# Nanobody recognition of a HutD family protein

A surface that mixes charges, small hydrocarbon groups and exposed backbone asks a binder to bury the nonpolar parts while still giving the polar ones a partner. The site studied here, on a HutD family protein from Acetobacteraceae, posed that problem to a nanobody of 119 residues. All structures and effects were computed: each outcome came from a model's appraisal of a predicted interface, and none from an assay.

Target sequence: MHLHHADLTISPWRNGAGRKADVVGGPGWLITFAWVDRDAEFSNFAGQDRTITLIEGEGFTLDFEDQPPLVLDTPLQPRWFDGAWPARCRLHGSPSMVLNAISDRAQWRHTVERRIPGPDDTGFAILLEAAGPDYRRLDAVSLPAPVNVPCIVIRFDPRA

Starting nanobody: QVQLVESGGGLVQAGGSLRLSCAASGITVSIYFMGWYRQAPGKERELVAGIVSGSDFTYYADSVKGRFTISRDNAKNTVYLQMNSLKPEDTAVYYCAATDTVSWSDAYWGQGTQVTVSS

In silico complex, binder last:
Amino acid sequence: MHLHHADLTISPWRNGAGRKADVVGGPGWLITFAWVDRDAEFSNFAGQDRTITLIEGEGFTLDFEDQPPLVLDTPLQPRWFDGAWPARCRLHGSPSMVLNAISDRAQWRHTVERRIPGPDDTGFAILLEAAGPDYRRLDAVSLPAPVNVPCIVIRFDPRA
Amino acid sequence: QVQLVESGGGLVQAGGSLRLSCAASGITVSIYFMGWYRQAPGKERELVAGIVSGSDFTYYADSVKGRFTISRDNAKNTVYLQMNSLKPEDTAVYYCAATDTVSWSDAYWGQGTQVTVSS
């Protein structure tokens, strides 16, 4: 599978505070790009693991009711949080684009890493830079794939 | 009011083909995760095929991969499941569902269509 970032269909969130483009998904798991355009409450759902990575923009802070805040201001650093935590998003400036890995904790464990994929890797990669003429920045590929550039590598492993 | 209406089920011999349709009203199929689920008697409902809103990426369960094809016609607001090389194990009620990919908690379900594969 190889999907160009530019070909993704962008849809608004129901609250109008952001936009999304879903990349790949299956039963209880999803990879999606999101653009946070304004301060807003994030939806919260029991039993989800979420890992969010700042791709573009100045980032934002997630304020949780009973947890320390998550300050997302370091580009390309994956950050986990529990999807059940009620969260309010406060932008640090202009809109920010993030990559989300979301999964049902009862069915899956996921990992999100910034690295160059190897020949034995499985899962998905989001390219952080172009890899020859056919692979462009922010393209999504299933692994293994002939890409030798830094990526965000995402795996969903079943809980047995 | 959201409605998903499945059609195209029936009785078919093993090795045969069926095409299921899911006509949607009250939602736009292109902005939801559209899935075909099935439930055989005494078993849990399972996702057999899905199509993602942003990329048109398609998911298939291992048991149907290579035999079933999901597609979406945005102009008709309809999702299809082409089922080829049918086996008795494919006998189930087939449901269309639309899932909001922001929350996974907002799902709309059709009433289902029976598929029976005779040996």

Residues are numbered sequentially along each chain, without an antibody numbering scheme. In the starting model, the nanobody's CDR2 lay along the target strand containing Asp22, Val23 and Val24, while CDR3 reached the target's Arg14, Lys20, Leu30 and Phe45. Each round altered the best design so far, called the reference, and was compared with it.

Round 1. F57Y, in CDR2, ranked better and became the reference. Tyr57 rested on the target's Met1 and Val24 just as phenylalanine had, and its hydroxyl found no evident partner. In CDR3, contact with target Phe45 passed from Ser103 to Trp104. The conserved ring preserved the nonpolar packing, but the local contacts did not explain the gain.

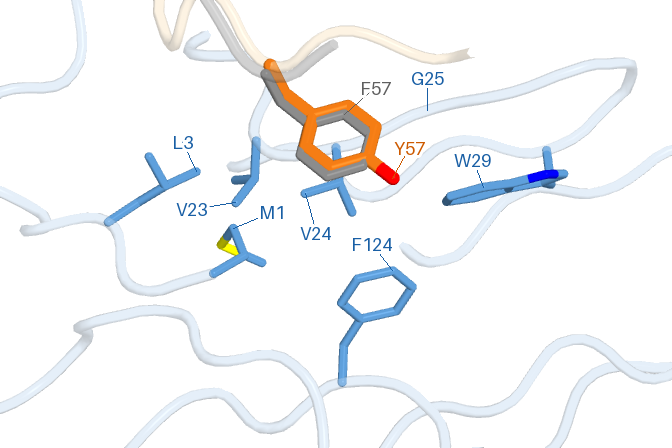
F57Y beside target Met1, Val24 and Phe124, with the old side chain in gray, the new one in orange and target residues in blue. Dashes in these pictures mark polar contacts in a single prediction; only those that persist from model to model count as bonds in the text.

Round 2. S55R, in CDR2, was strongly disfavored by the calculation and was dropped. Ser55 had fitted against the target's Leu3 and Val23 and hydrogen-bonded to the Val23 backbone. With arginine, the model could not place the nanobody reliably. A long, charged side chain probably had no room in this close, largely nonpolar setting.

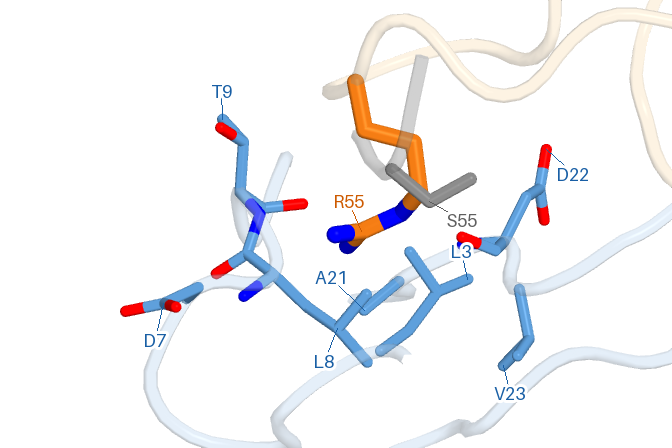
S55R laid onto the earlier pose, near target Leu3, Asp22 and Val23.

Round 3. G54N+Y57W, both in CDR2, ranked far worse, leaving the reference unchanged. Gly54 had made a backbone-to-backbone hydrogen bond with target Thr9, and Tyr57 had covered target Met1 and Val24. No dependable binding geometry emerged for the variant. Both changes added bulk, and either could have crowded the loop.

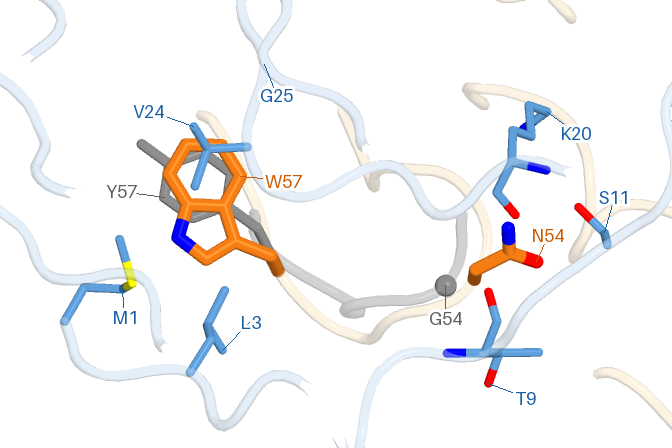
G54N+Y57W superimposed on the earlier pose, with target Met1, Thr9 and Val24.

Round 4. D100N+S103T, in CDR3, was predicted to destabilize the complex severely and was not kept. Asn100 lost the aspartate's salt bridge to target Arg14, whereas Thr103 packed against target Phe45, which serine had only grazed. The binder's Val102 left target Trp13 for Phe45 and Gln48, and Thr101 lost its hydrogen bond to target Lys20. Removing the charge was a plausible cause, though inseparable from the second change.

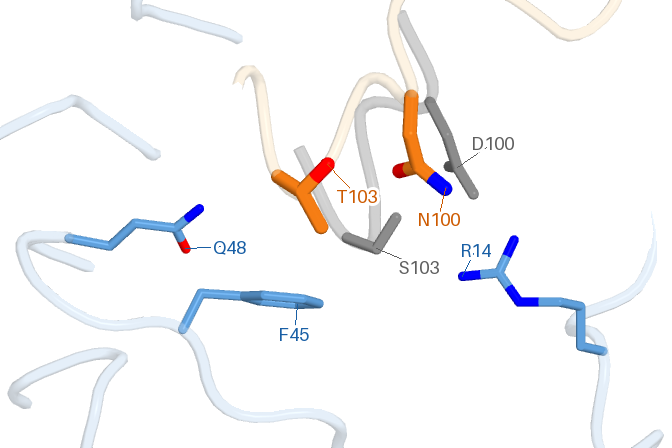
D100N+S103T near target Arg14, Phe45 and Gln48, with the old binder laid onto the new pose.

Round 5. The calculation heavily disfavored G54S+Y57K, in CDR2, and the reference stood. The model gave no trustworthy arrangement of the two proteins. Serine added a side chain where glycine had approached the backbone of target Thr9, and lysine replaced the flat ring over target Met1 and Val24 with a flexible cation. Either might have been responsible.

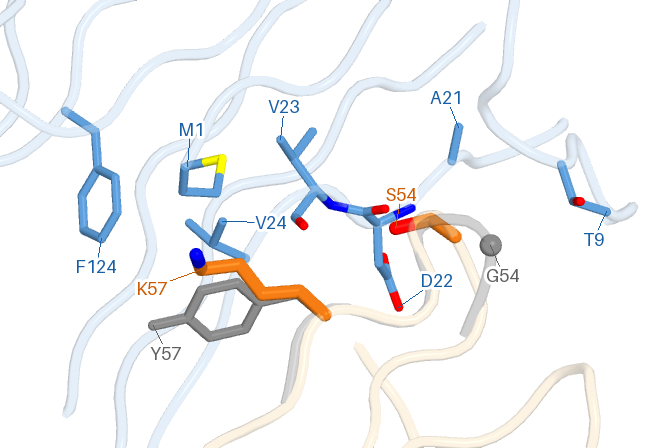
G54S+Y57K placed on the earlier pose, beside target Met1, Thr9 and Val24.

Round 6. I31F+F33D, in CDR1, ranked much worse and was set aside. Ile31 had touched target Ser11 and hydrogen-bonded through its backbone to target Lys20, while Phe33 had scarcely reached target Gly25. The variant's placement was too uncertain to read. Asp33 would have brought a negative charge close to target Asp22, suggesting repulsion, although this round alone could not clear Phe31.

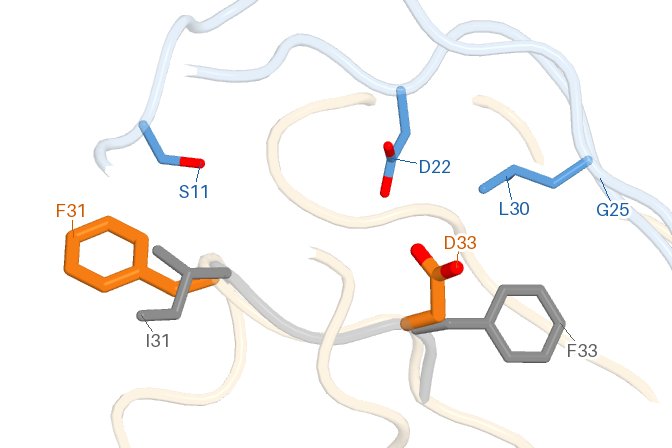
I31F+F33D overlaid on the earlier pose, with target Ser11, Asp22 and Gly25.

Round 7. G54Y, in CDR2, was predicted to be highly deleterious and was discarded. The backbone bond to target Thr9 could no longer be assessed, because the complex was not modelled with confidence. Here a single change at position 54 sufficed. Together with the asparagine and serine variants, it suggested that the loop needed glycine's small size or conformational freedom.

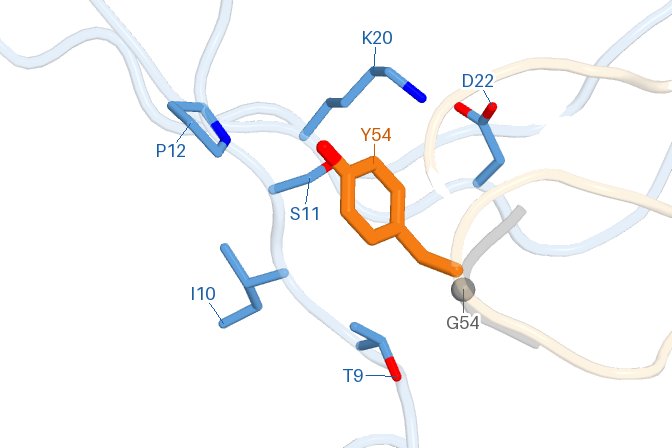
G54Y laid onto the earlier pose, among target Thr9, Ser11, Lys20 and Asp22.

Round 8. I31F+F33N, in CDR1, was predicted to stabilize the complex and was adopted as the reference. Phe31 spread across the target's Thr9, Ser11 and Pro12, and Asn33 hydrogen-bonded to target Asp22. The binder's Gly54 gained a backbone bond to Asp22, while Thr101 gave up that residue and Lys20 for target Phe45. Only position 33 differed from round 6, so a neutral amide was clearly preferred there to a carboxylate, presumably because it could donate a hydrogen bond to Asp22. How the two changes shared the gain over the reference remained unknown.

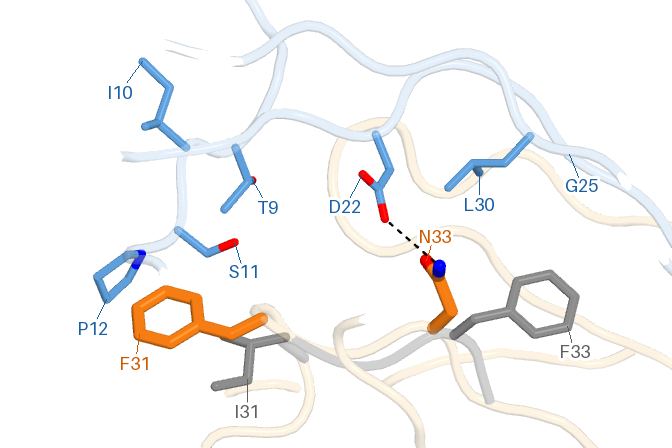
I31F+F33N with target Thr9, Ser11, Pro12 and Asp22.

Round 9. V52I, in CDR2, was predicted to be neutral, so the reference kept its valine. Isoleucine retained the packing against the target's Asp22 and Val24 and extended it to Gly25. The extra carbon was evidently accommodated, but the added contact brought no clear advantage.

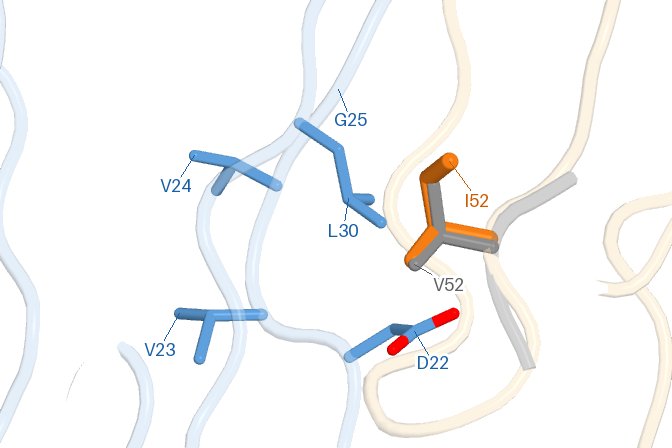
V52I against target Asp22, Val24 and Gly25.

Round 10. S55A+Y59H, in CDR2, ranked far worse and was not carried forward. Ala55 still touched target Leu3 and Val23 and kept the backbone bond to target Asp22, but lacked the hydroxyl that had bonded to the Val23 backbone. Tyr59 had lain across target Gly25, Gly26 and Pro27, whereas His59 packed only against Gly26 and hydrogen-bonded to the Gly25 backbone. That new bond apparently did not make up for the lost hydroxyl, the smaller ring, or both.

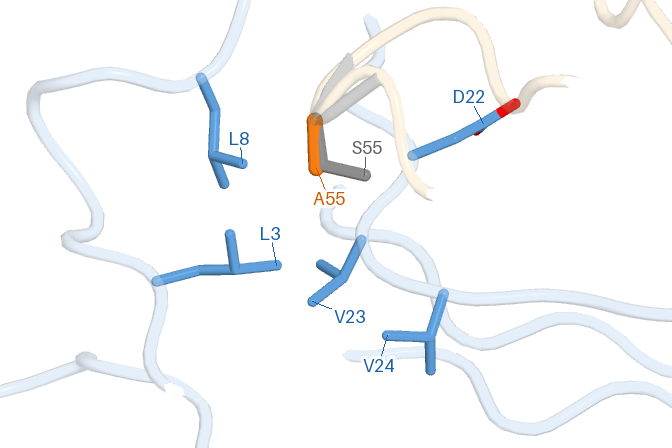
S55A beside target Leu3, Asp22 and Val23.

Round 11. F31E+S53R, spanning CDR1 and CDR2, was sharply disfavored, and the reference was retained. Phe31 had covered target Thr9, Ser11 and Pro12, and Ser53 had hydrogen-bonded to target Lys20 and Asp22. Although those two target residues offered complementary charges, the variant reached no credible bound position. Loss of the ring or crowding by arginine may have outweighed any attraction.

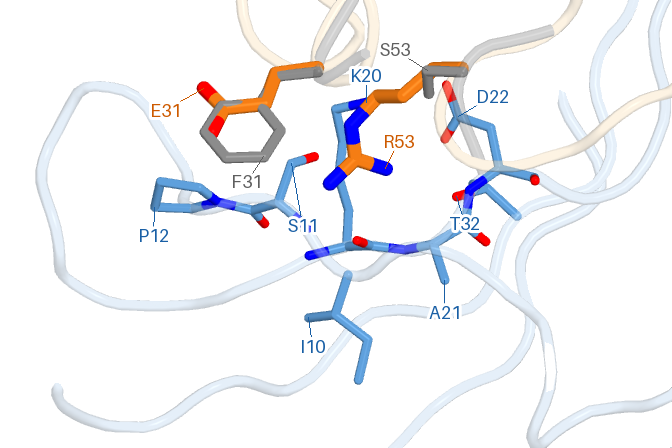
F31E+S53R superimposed on the earlier pose, near target Ser11, Pro12, Lys20 and Asp22.

Round 12. V52T+D100E, in CDR2 and CDR3, ranked worse and was dropped. Thr52 kept contact with target Val24 but lost target Asp22. Glu100 preserved the salt bridge to target Arg14, which also gained a hydrogen bond from the binder's Tyr108. Trading a methyl group for a hydroxyl at a packing position seemed the likelier cost, but glutamate was not tested alone.

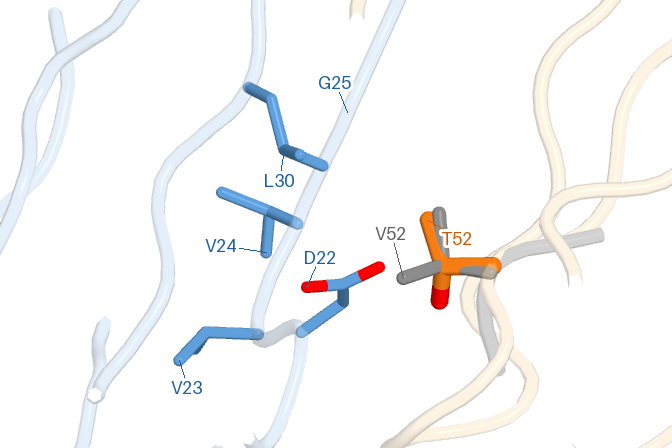
V52T with target Asp22, Val24 and Gly25.

Round 13. V52F+D100E was predicted to destabilize the complex greatly, and the reference held. Glu100 again paired with target Arg14. Phe52 abandoned the target's Asp22 and Val24 for Gly25 and Leu30, and the binder's Tyr59 lost its contact with Gly25. Since glutamate was common to this round and the previous one, the deeper loss pointed to phenylalanine, probably too large for the space that valine and isoleucine occupied.

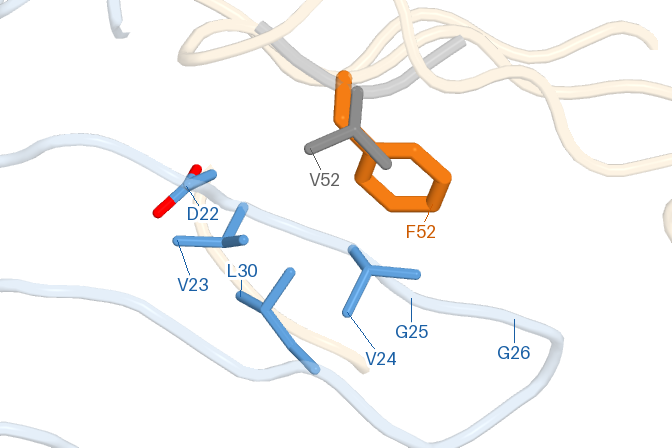
V52F among target Asp22, Val24, Gly25 and Leu30.

Round 14. V29F+V52I, in CDR1 and CDR2, was favored by the calculation and became the reference. Ile52 again added target Gly25 to its contacts with Asp22 and Val24, while the binder's Ser53 lost its hydrogen bond to Asp22. Neither valine nor phenylalanine at position 29 touched the target consistently. As V52I alone had been neutral, the gain implicated Phe29, alone or together with Ile52. The contacts did not explain it, though an effect on the shape of CDR1 was conceivable.

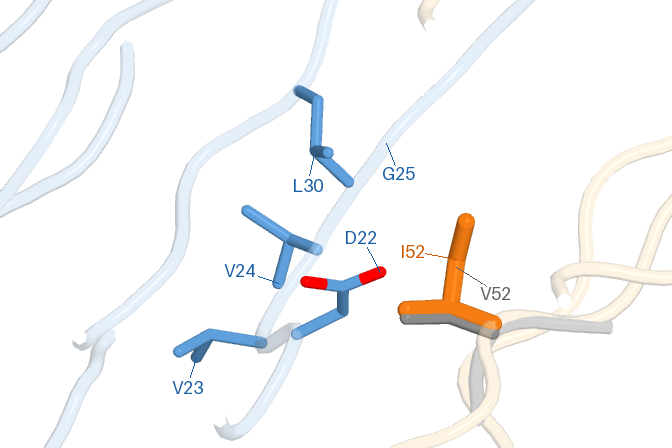
V52I next to target Asp22, Val24 and Gly25.

Round 15. F31D+V102Y, in CDR1 and CDR3, ranked far worse and was not retained. In the reference, Phe31 now packed against the target's Ser11, Pro12, Trp13 and Lys20, while Asp31 merely brushed the first two. Val102 had nestled among the target's Gly28, Trp29, Leu30, Gln48 and Ile102, with a backbone bond to Gly28. Tyr102 lost that bond, lying instead against target Phe45 and Ile102 and bonding through its backbone to Gln48. Two well-packed groups were thus disturbed at once, and either could have caused the loss.

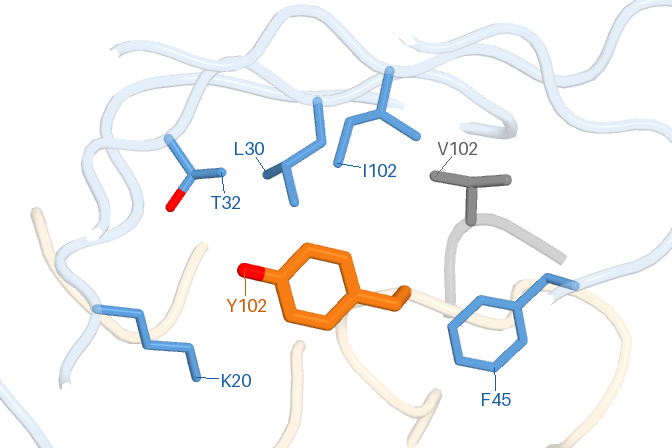
V102Y near target Leu30, Phe45 and Ile102, with the old binder laid onto the new pose.

Round 16. Y59L+V102Y, in CDR2 and CDR3, was predicted to be strongly deleterious, so the reference remained. Leu59 made no lasting contact where tyrosine had covered target Gly25 to Pro27. Tyr102 moved from the valine's niche to target Lys20 and Thr32, hydrogen-bonding to the latter, and the nanobody's pose shifted. Tyrosine had now twice failed to occupy that niche, suggesting a size limit, although losing the ring at position 59 may also have mattered.

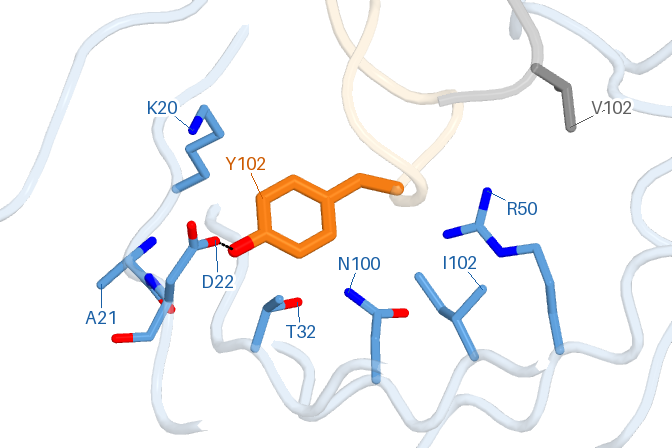
V102Y beside target Lys20 and Thr32, with the old binder laid onto the new pose.

Round 17. S53T+S55D, in CDR2, ranked far worse and was discarded. Ser53 had been only lightly engaged with target Thr9, Lys20 and Asp22, whereas Ser55 had packed against target Leu3 and Val23 and bonded to the Asp22 and Val23 backbones. The model found no reliable placement. Burying a carboxylate at position 55 was a plausible penalty, but branching at position 53 could have contributed.

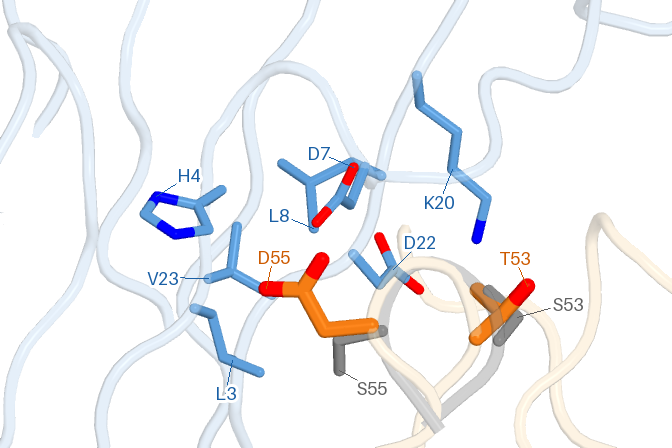
S53T+S55D overlaid on the earlier pose, with target Leu3, Lys20, Asp22 and Val23.

The best design overall was that of round 14, carrying V29F+I31F+F33N+V52I+F57Y. It ranked far better than the starting nanobody, and its interface was predicted with confidence.

Final nanobody: QVQLVESGGGLVQAGGSLRLSCAASGITFSFYNMGWYRQAPGKERELVAGIISGSDYTYYADSVKGRFTISRDNAKNTVYLQMNSLKPEDTAVYYCAATDTVSWSDAYWGQGTQVTVSS

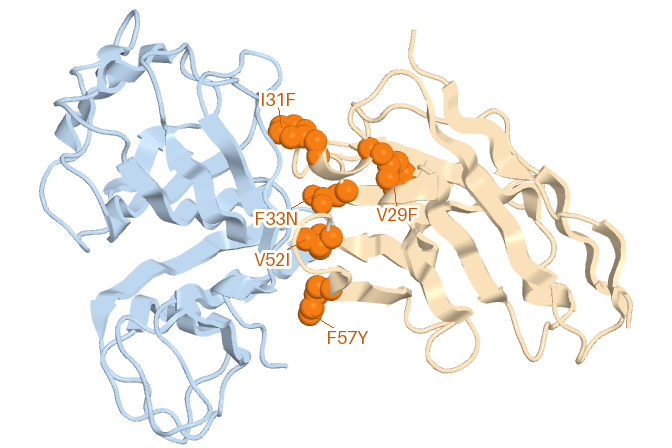
The whole final complex, with the target in pale blue, the binder in pale orange and side chains that differ from the start as orange spheres.

Against this target, the predictions favored a compact CDR2 fitted closely to the strand from Asp22 to Gly25. That meant glycine at binder position 54 and serine at 55, both bonding to target backbone, and valine or isoleucine at 52. Tyrosine was favored at 57, over target Met1 and Val24, and was best retained at 59, over target Gly25 to Pro27.

In CDR1, the favored combination placed phenylalanine at 31 against target Ser11 to Trp13 and a neutral hydrogen-bond donor, asparagine, at 33 facing target Asp22. Phe29 appeared to help indirectly. In CDR3, the small, nonpolar Val102 fitted beside target Trp29 and Leu30. Aspartate at 100 was best left alone, although its salt bridge to target Arg14 was not among the final model's main contacts.

The calculations argued against any side chain at binder position 54, aromatic bulk at 52 or 102, and new charges at 31, 33, 53, 55 or 57. Apart from G54Y, S55R and the matched comparisons at 33 and 52, those cautions rested on paired changes and were correspondingly less certain.